# Side-chain replacements in a nanobody against a helix-hairpin-helix protein

The target was a helix-hairpin-helix domain-containing protein from Herbaspirillum.

Target sequence: MQTTRFSPAEHAQLRMLPGVGEGLVRRLERCGIASLAELARLDTVALTARLALANCSHCWETSPKARRLAEAVIGLAQRHAAAI

Starting nanobody, numbered sequentially: EVQLVESGGGLVQPGGSLRLSCAASGVTFPIHLMGWFRQAPGKGREFVATHINRGGIERTNYADSVKGRFTISRDNAGNSVYLQMNSLRAEDTAVYYCLFIIQASRYVLKLDDYWGQGTQVTVSS

The two are predicted to dock like this:
């Protein structure tokens, strides 16, 4: 099992987004996403499905909150890639 | 190489039924999610239904707009997913896409997302 995590800098950037706490960052890691580069390449709709894998007790795929969070983290990752 | 083939779309009258199929080939590692999404003209792709199998726990989820009318299922081998669509309405008109989220390797927790190319469903009198 790979134990890959976001770097401390990337983790801090994600945590600055409204609604993005430690729990969401850990969920991304449990879904095999551990860098902003990986996030930047993801389809927003597919990411909402991935988030459901980490939390099977709720309808994350249908949640407006989950969609907004997916858009926010992907947008951050894409802006980060563009700033290099 | 993993490839998905969707089929079963078509033209149907309101109140009718269709069964969509999505078959995966080239699958080597476990499939964690099989699902259906749809996109109507001029709109974003929206969730319809998912079947999740993770850690031996299986779950299904549906969009509120299709609950009670649509049923997601899979074959026993796990490489095909189906969507039974009953009581179809004009608002169900869309291109339907299957999504598989598949483990990328035996020991590494990395996943890959695979989309089908889409099958048109048209509900019209």
């Amino acid at each position: 099992m790979q134990t890959t995590r976001f770097s401390p800098a990337e983790h801090a950037q994600l945590r600055m987004l409204p609604g993005v706490g430690e729990g969401l960052v850990r969920r991304l890691e449990r879904c095999g996403i551990a860098s902003l580069a990986e996030l930047a390449r993801l389809d927003t709709v597919a990411l909402t499905a991935r988030l459901a894998l980490a939390n099977c007790s709720h309808c994350w795929e249908t949640s407006p909150k989950a969609r907004r969070l997916a858009e926010a983290v992907i947008g951050l990752a894409q802006r980060h890639a563009a700033a290099i | 190489e993993v490839q998905l083939v969707e089929s079963g779309g078509g033209l149907v009258q309101p109140g009718g039924s269709l069964r969509l199929s999505c078959a995966a080939s080239g699958v080597t590692f476990p499939i964690h999610l099989m699902g259906w999404f749809r996109q109507a003209p001029g709109k974003g792709r929206e969730f319809v239904a998912t079947h999740i199998n993770r850690g031996g726990i299986e779950r299904t989820n549906y969009a509120d707009s299709v609950k009670g009318r649509f049923t997601i299922s899979r074959d026993n081998a796990g490489n095909s997913v189906y969507l039974q669509m009953n009581s179809l309405r004009a608002e169900d008109t869309a291109v339907y896409y299957c999504l598989f989220i598949i483990q990328a390797s035996r020991y590494v927790l990395k996943l890959d997302d695979y989309w089908g190319q889409g099958t048109q469903v048209t509900v019209s009198s």

Every structure described here, and every gain, loss or lack of change in binding, was a computational estimate rather than a measurement.

Step 1. With tyrosine in place of Leu33, in the binder's CDR1, predicted affinity improved greatly over the starting design. Leucine had rested against the target's helical Ala49 and Leu53. Tyrosine kept these contacts and also reached target Glu61, forming a hydrogen bond to it as binder Thr50 lost its own. The ring probably suited the site by covering a nonpolar patch while delivering a hydroxyl to the carboxylate beyond. This variant became the baseline.

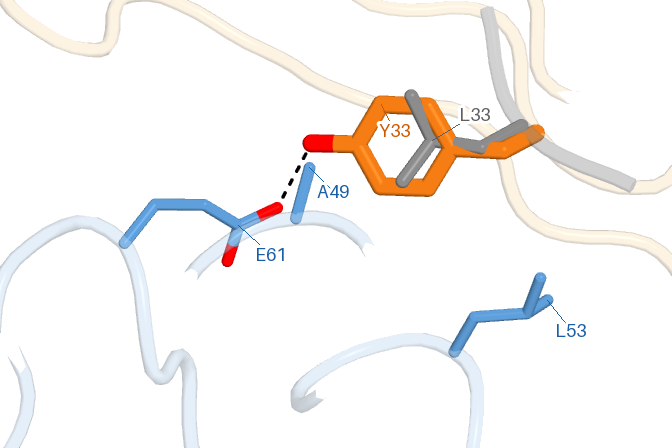
Tyrosine in place of Leu33 near target Ala49, Leu53 and Glu61, with the old side chain gray, the new one orange and target residues blue. Here and below, any dashes link polar atoms that lie close in one sampled model; only those that persist from model to model count as bonds in the text.

Step 2. Valine in place of Leu111, in CDR3, appeared to leave predicted affinity lower than the baseline's. Both residues touched target Arg50 and made a backbone hydrogen bond to it, but only leucine reached target Cys31. Valine, which branches closer to the backbone, may have filled this space less well. Leucine stayed.

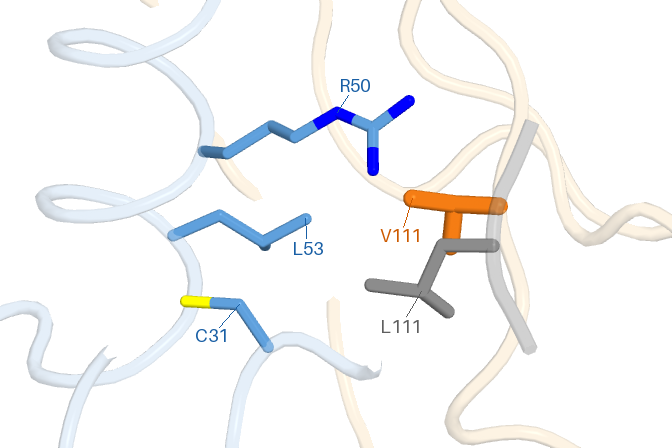
Valine in place of Leu111, with target Cys31, Arg50 and Leu53.

Step 3. Methionine in place of Arg59, in CDR2, rendered the modelled binder far less sticky toward the target. Arginine had donated hydrogen bonds to the backbone of target Ala52 and Cys56. Methionine merely lay against Cys56, and the binder shifted position. Exposed backbone carbonyls offer little to a side chain without a donor, which likely explained the loss. Arginine was kept.

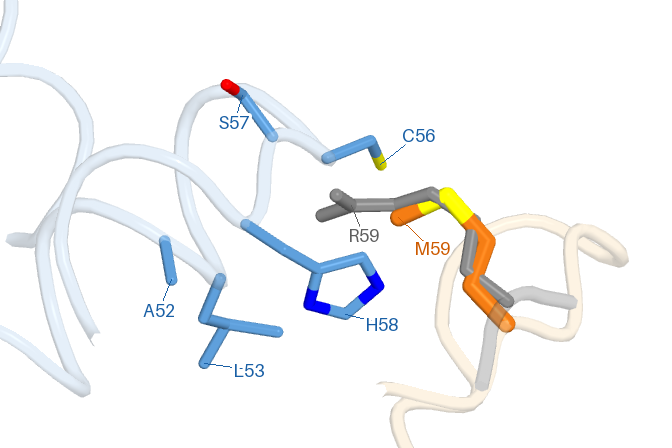
Methionine in place of Arg59, with target Ala52, Leu53, Cys56, Ser57 and His58.

Step 4. With glutamate in place of Asp113, in CDR3, predicted engagement of the target waned sharply. Either acid formed a salt bridge with target Arg50, so the local contacts did not explain the result. Contacts elsewhere disappeared, including that of binder Trp115 with target Ala46, so the longer side chain may have disturbed the surrounding fit. The baseline was unchanged.

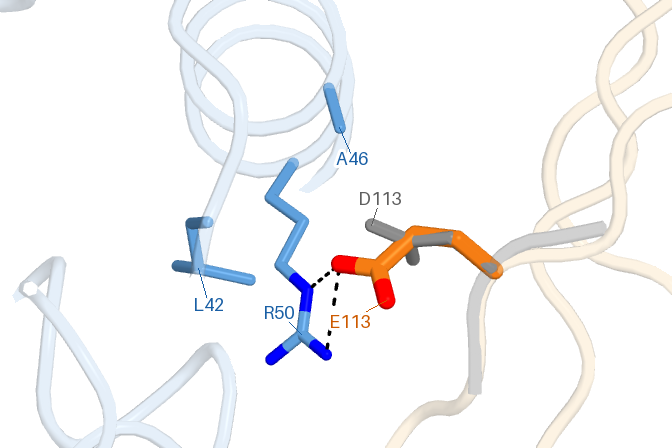
Glutamate in place of Asp113, with target Leu42, Ala46 and Arg50.

Step 5. Alanine in place of Leu109, in CDR3, made predicted binding much weaker. Leucine had nestled among target Met1, Thr3, Arg30 and Gly32, while its backbone bonded to that of target Gln2. Alanine kept only the Thr3 contact. A methyl group was apparently too small to span the target's N-terminus and the surface around Arg30, and the replacement was dropped.

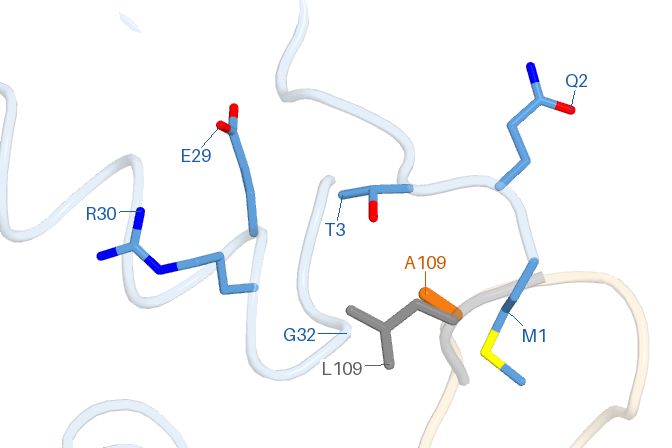
Alanine in place of Leu109, with target Met1, Gln2, Thr3, Glu29, Arg30 and Gly32.

Step 6. With isoleucine in place of Arg54, in CDR2, predicted affinity diminished greatly against the baseline. Arginine had formed a hydrogen bond to the backbone of target Arg30, which isoleucine's side chain cannot do. The variant could not be placed reliably on the target, however, so the cause remained uncertain. It was set aside.

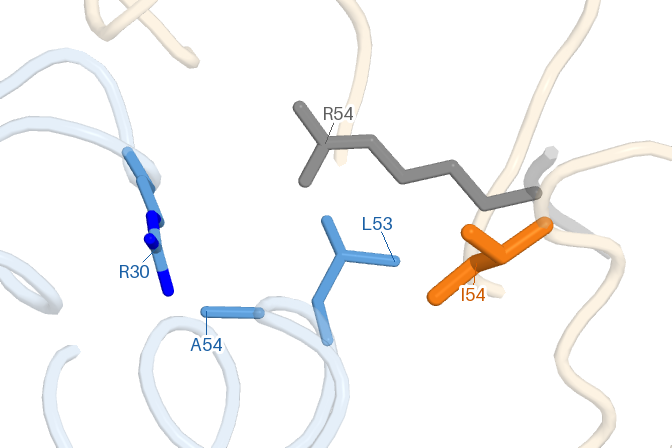
Isoleucine in place of Arg54, laid onto the earlier design's pose, with target Arg30, Leu53 and Ala54.

Step 7. Tryptophan in place of Arg54 seemed to leave predicted affinity higher. The hydrogen bond to target Arg30 was lost, showing it to be dispensable, and the indole settled against target Leu53 as binder His32 lost touch with that residue. Since isoleucine had fared poorly, hydrophobicity alone was an unlikely explanation, and the reach and broad face of the ring probably mattered. The baseline now carried Tyr33 and Trp54.

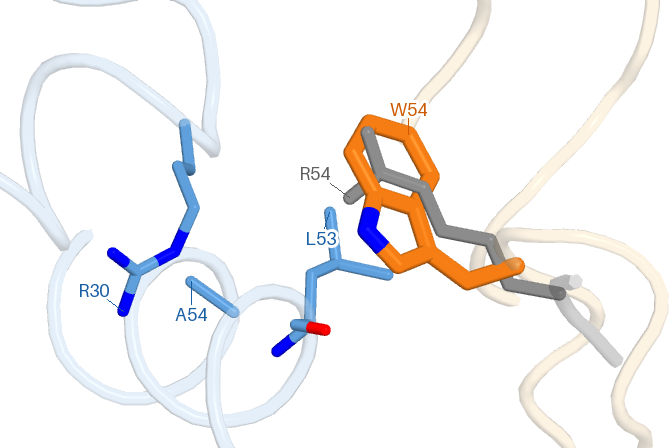
Tryptophan in place of Arg54, with target Arg30, Leu53 and Ala54.

Step 8. Histidine in place of Leu109 left the binder far less sticky in the model. Where leucine had engaged the target's N-terminus, Arg30 and Gly32, histidine only grazed Arg30. The binder moved, and its Arg59 lost a hydrogen bond to the backbone of target Leu53. A flat, polar ring seemed a poor substitute for an aliphatic group here, and leucine remained.

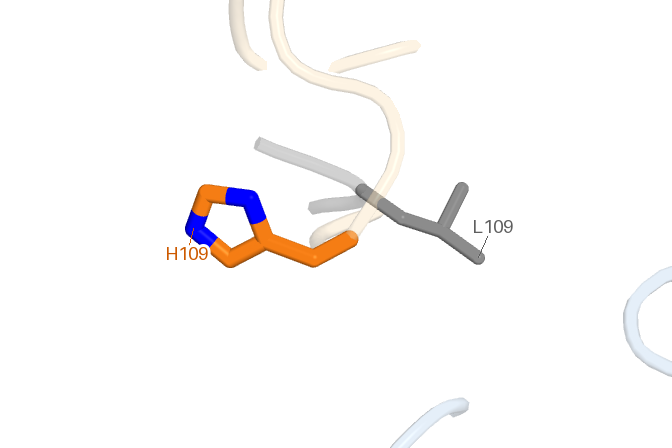
Histidine in place of Leu109, with the old binder laid onto the new pose and no target residue close enough to be drawn.

Step 9. With isoleucine in place of Leu111, computed engagement fell steeply. Like valine, isoleucine held on to target Arg50 but missed Cys31. Binder Tyr107 and Leu109 also lost their backbone bonds to target Gln2. Because isoleucine matches leucine in size, the branching next to the backbone that it shares with valine was the likelier fault. The baseline stood.

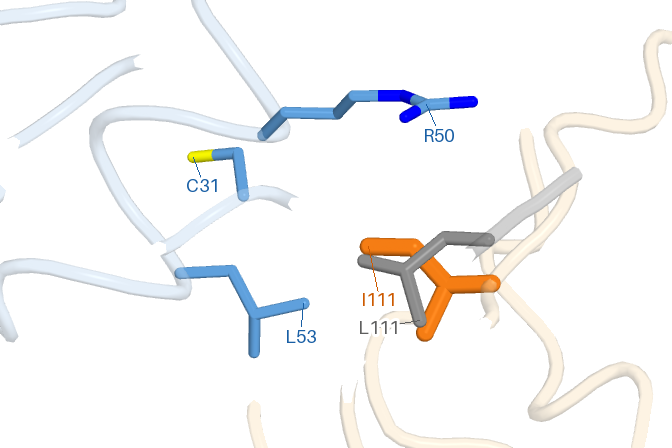
Isoleucine in place of Leu111, with target Cys31, Arg50 and Leu53.

Step 10. Tryptophan in place of Ile101, in CDR3, made predicted binding much weaker. Isoleucine had sat against target Ala49, Arg50 and Leu53, along the face of a helix. No trustworthy arrangement of the complex emerged for the variant. An indole may simply have been the wrong shape for so close a fit, and it was not adopted.

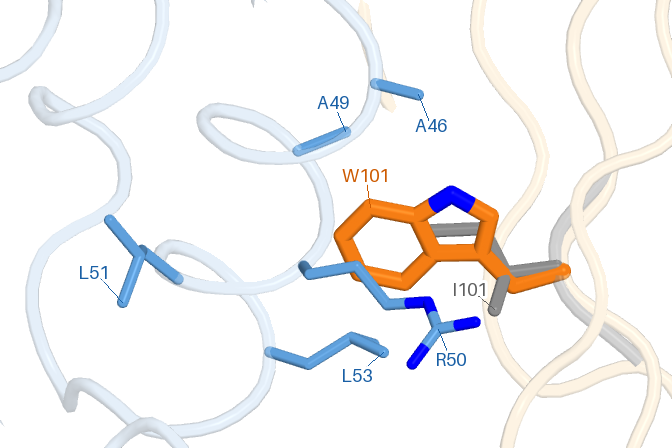
Tryptophan in place of Ile101, laid onto the earlier design's pose, with target Ala46, Ala49, Arg50, Leu51 and Leu53.

Step 11. With lysine in place of Thr50, in CDR2, predicted affinity improved over the baseline. Threonine had by now only brushed target Glu61, whereas lysine lay against it and formed a salt bridge. In the binder's framework, Phe37 gained contact with Glu61 and Phe47 with target Cys59. Length and positive charge plausibly combined to satisfy the carboxylate. Lys50 joined Tyr33 and Trp54 in the baseline.

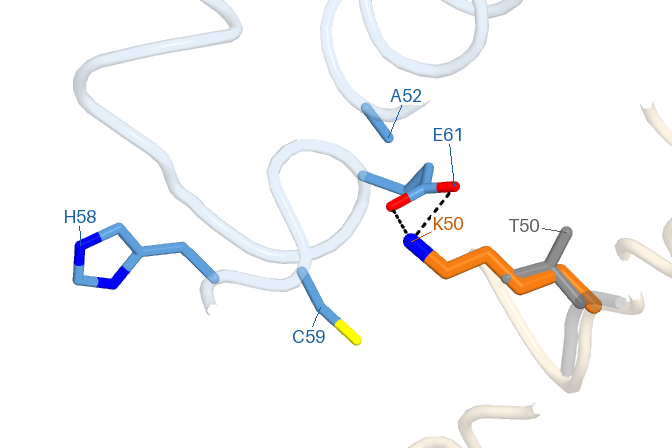
Lysine in place of Thr50, with target Ala52, His58, Cys59 and Glu61.

Step 12. Histidine in place of Leu109, tried again with Lys50 present, appeared to leave predicted affinity lower. This time histidine touched target Thr4 and made a backbone bond with target Gly32, but it gave up leucine's contacts with Met1, Thr3 and Arg30 and the bond to Gln2. The new arrangement seemingly did not repay the lost packing, and leucine was retained.

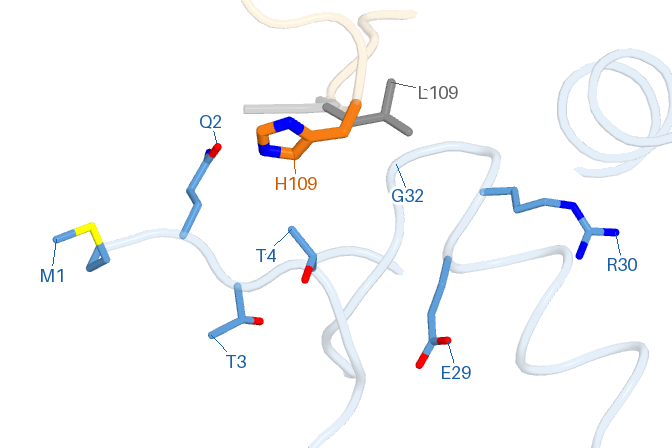
Histidine in place of Leu109, with target Met1, Gln2, Thr3, Thr4, Glu29, Arg30 and Gly32.

Step 13. Arginine in place of Leu109 rendered the modelled binder less sticky. It only skimmed target residues Glu29 through Gly32, with no salt bridge to Glu29, and the backbone bonds from binder positions 107 and 109 to target Gln2 disappeared. Together with alanine and histidine, this suggested a site that favored compact nonpolar bulk. The baseline did not change.

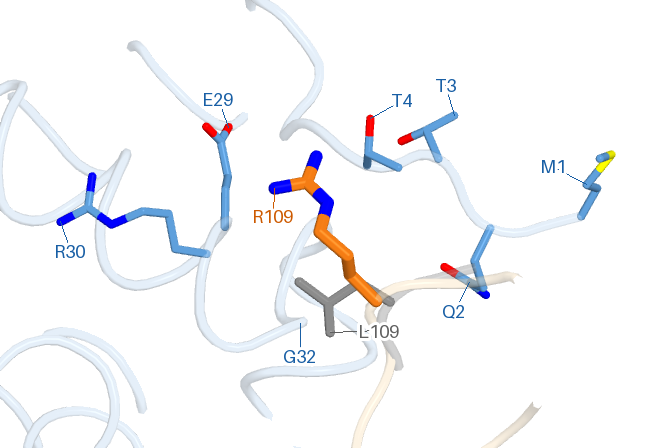
Arginine in place of Leu109, with target Met1, Gln2, Thr3, Thr4, Glu29, Arg30 and Gly32.

Step 14. With aspartate in place of Leu99, in CDR3, predicted engagement waned markedly. Leucine had lain against the target's helical Ala46, and the variant yielded no dependable binding geometry. A carboxylate facing a methyl group would shed water without gaining a partner, a possible reason for the loss. Leucine was kept.

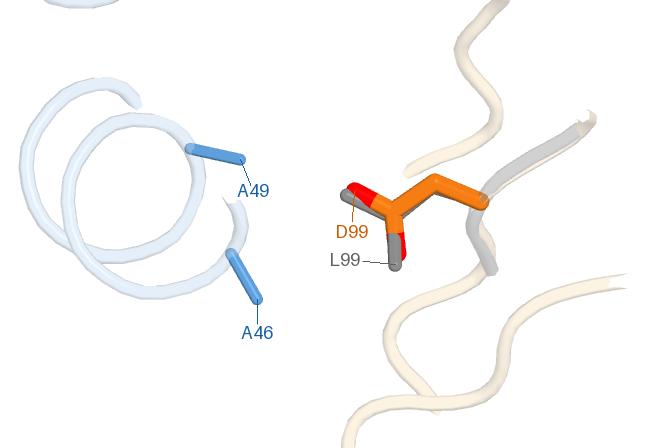
Aspartate in place of Leu99, laid onto the earlier design's pose, with target Ala46 and Ala49.

Step 15. Leucine in place of Ile101 made predicted binding much weaker. Isoleucine's contacts with target Ala49, Arg50 and Leu53 had no clear counterpart, because the variant's placement was uncertain. The two residues are isomers, so shape or backbone preference probably mattered more than size. Isoleucine stayed.

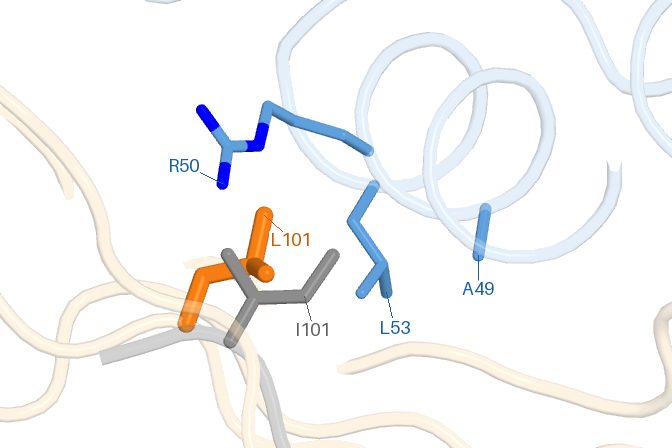
Leucine in place of Ile101, with target Ala49, Arg50 and Leu53.

Step 16. With phenylalanine in place of Tyr33, predicted affinity diminished against the baseline. The ring still covered target Ala49 and Leu53, but the contact and hydrogen bond with target Glu61 were gone. This replacement removed only the hydroxyl, indicating that the group contributed even with binder Lys50 also serving Glu61. Tyrosine was retained.

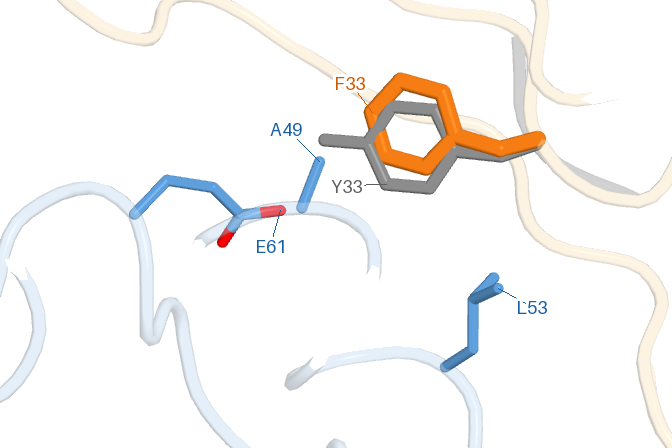
Phenylalanine in place of Tyr33, with target Ala49, Leu53 and Glu61.

Step 17. Alanine in place of Tyr107, in CDR3, seemed to leave predicted affinity about where it was. Both residues made the same backbone-to-backbone hydrogen bond with target Gln2. That bond needs no particular side chain, which likely made the ring expendable. With no clear gain, the baseline kept tyrosine.

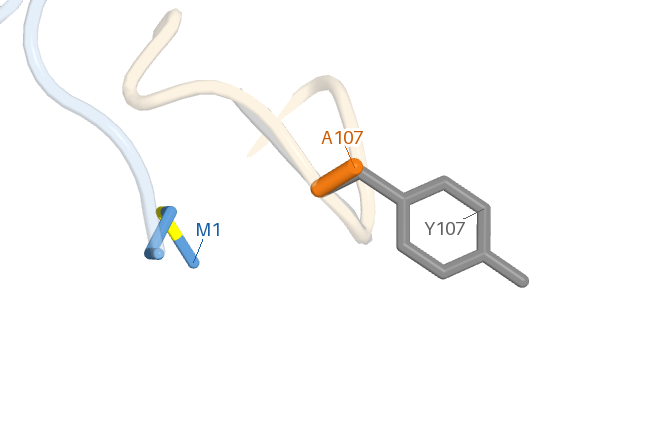
Alanine in place of Tyr107, with target Met1.

Step 18. Isoleucine in place of Leu99 left the binder less sticky in the prediction. It touched target Ala46 as leucine had, and binder Arg45 and Arg59 even gained contacts with target Val45 and Cys56, respectively. The contacts thus did not account for the decline, although nonpolar character alone appeared insufficient. The replacement was discarded.

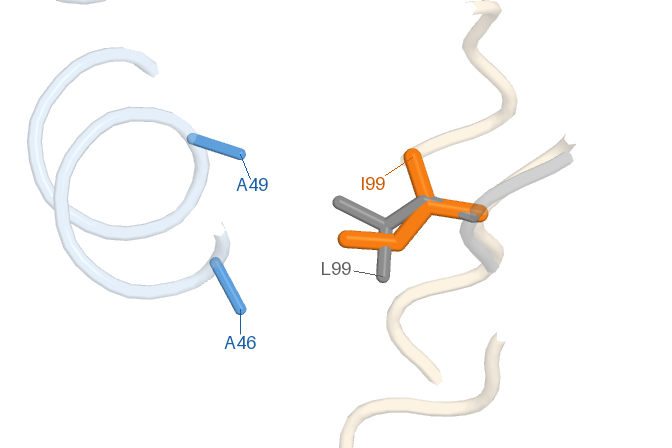
Isoleucine in place of Leu99, with target Ala46 and Ala49.

Step 19. With alanine in place of Ile101, computed engagement dropped sharply. Alanine lost target Ala49 and Leu53 and scarcely reached Arg50, against which binder Asp113 also ceased to pack. Smaller, larger and isomeric residues had now all fared badly here, suggesting a close match between isoleucine and the helix face. The baseline was left intact.

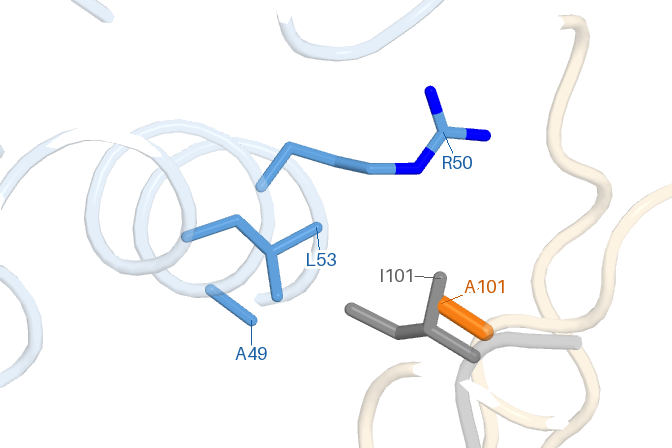
Alanine in place of Ile101, with target Ala49, Arg50 and Leu53.

The best design overall was that of step 11, with tyrosine in place of Leu33, lysine in place of Thr50 and tryptophan in place of Arg54. It was predicted to bind far better than the starting nanobody, and its interface was modelled with confidence.

Final sequence: EVQLVESGGGLVQPGGSLRLSCAASGVTFPIHYMGWFRQAPGKGREFVAKHINWGGIERTNYADSVKGRFTISRDNAGNSVYLQMNSLRAEDTAVYYCLFIIQASRYVLKLDDYWGQGTQVTVSS

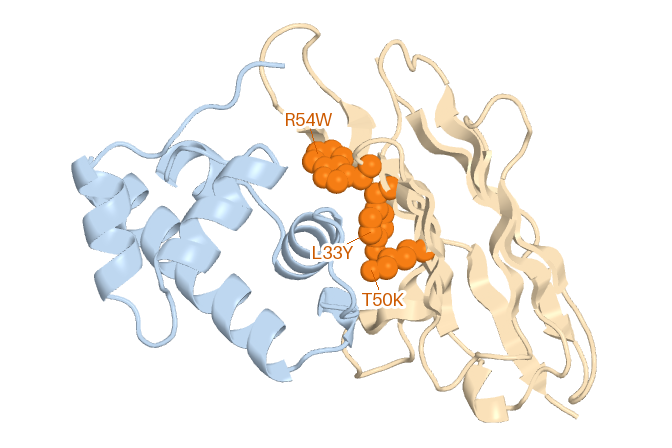
The whole final complex, with the target pale blue, the binder pale orange and the side chains that differ from the start shown as orange spheres.

The predictions favored closely fitted nonpolar groups along the target helix bearing Ala46, Ala49, Arg50 and Leu53: leucine at binder position 99, isoleucine at 101, leucine at 111 and aromatic rings at 33 and 54. Around this surface they favored polar partners of the proper reach. Target Glu61 was best served by the Tyr33 hydroxyl together with Lys50, target Arg50 by the short acid Asp113, and the backbone near target Ala52 by Arg59. The target's N-terminus and the surface around Arg30 called for leucine at binder position 109, while the side chain at 107 mattered little.

The predictions disfavored small or polar residues at 109, a charge facing target Ala46, a longer acid at 113, and the removal of hydrogen-bond donors at 33 or 59. They also weighed against isoleucine at 54 and against treating aliphatic residues as interchangeable, since every exchange among leucine, isoleucine and valine tried at 99, 101 or 111 lowered the expected affinity.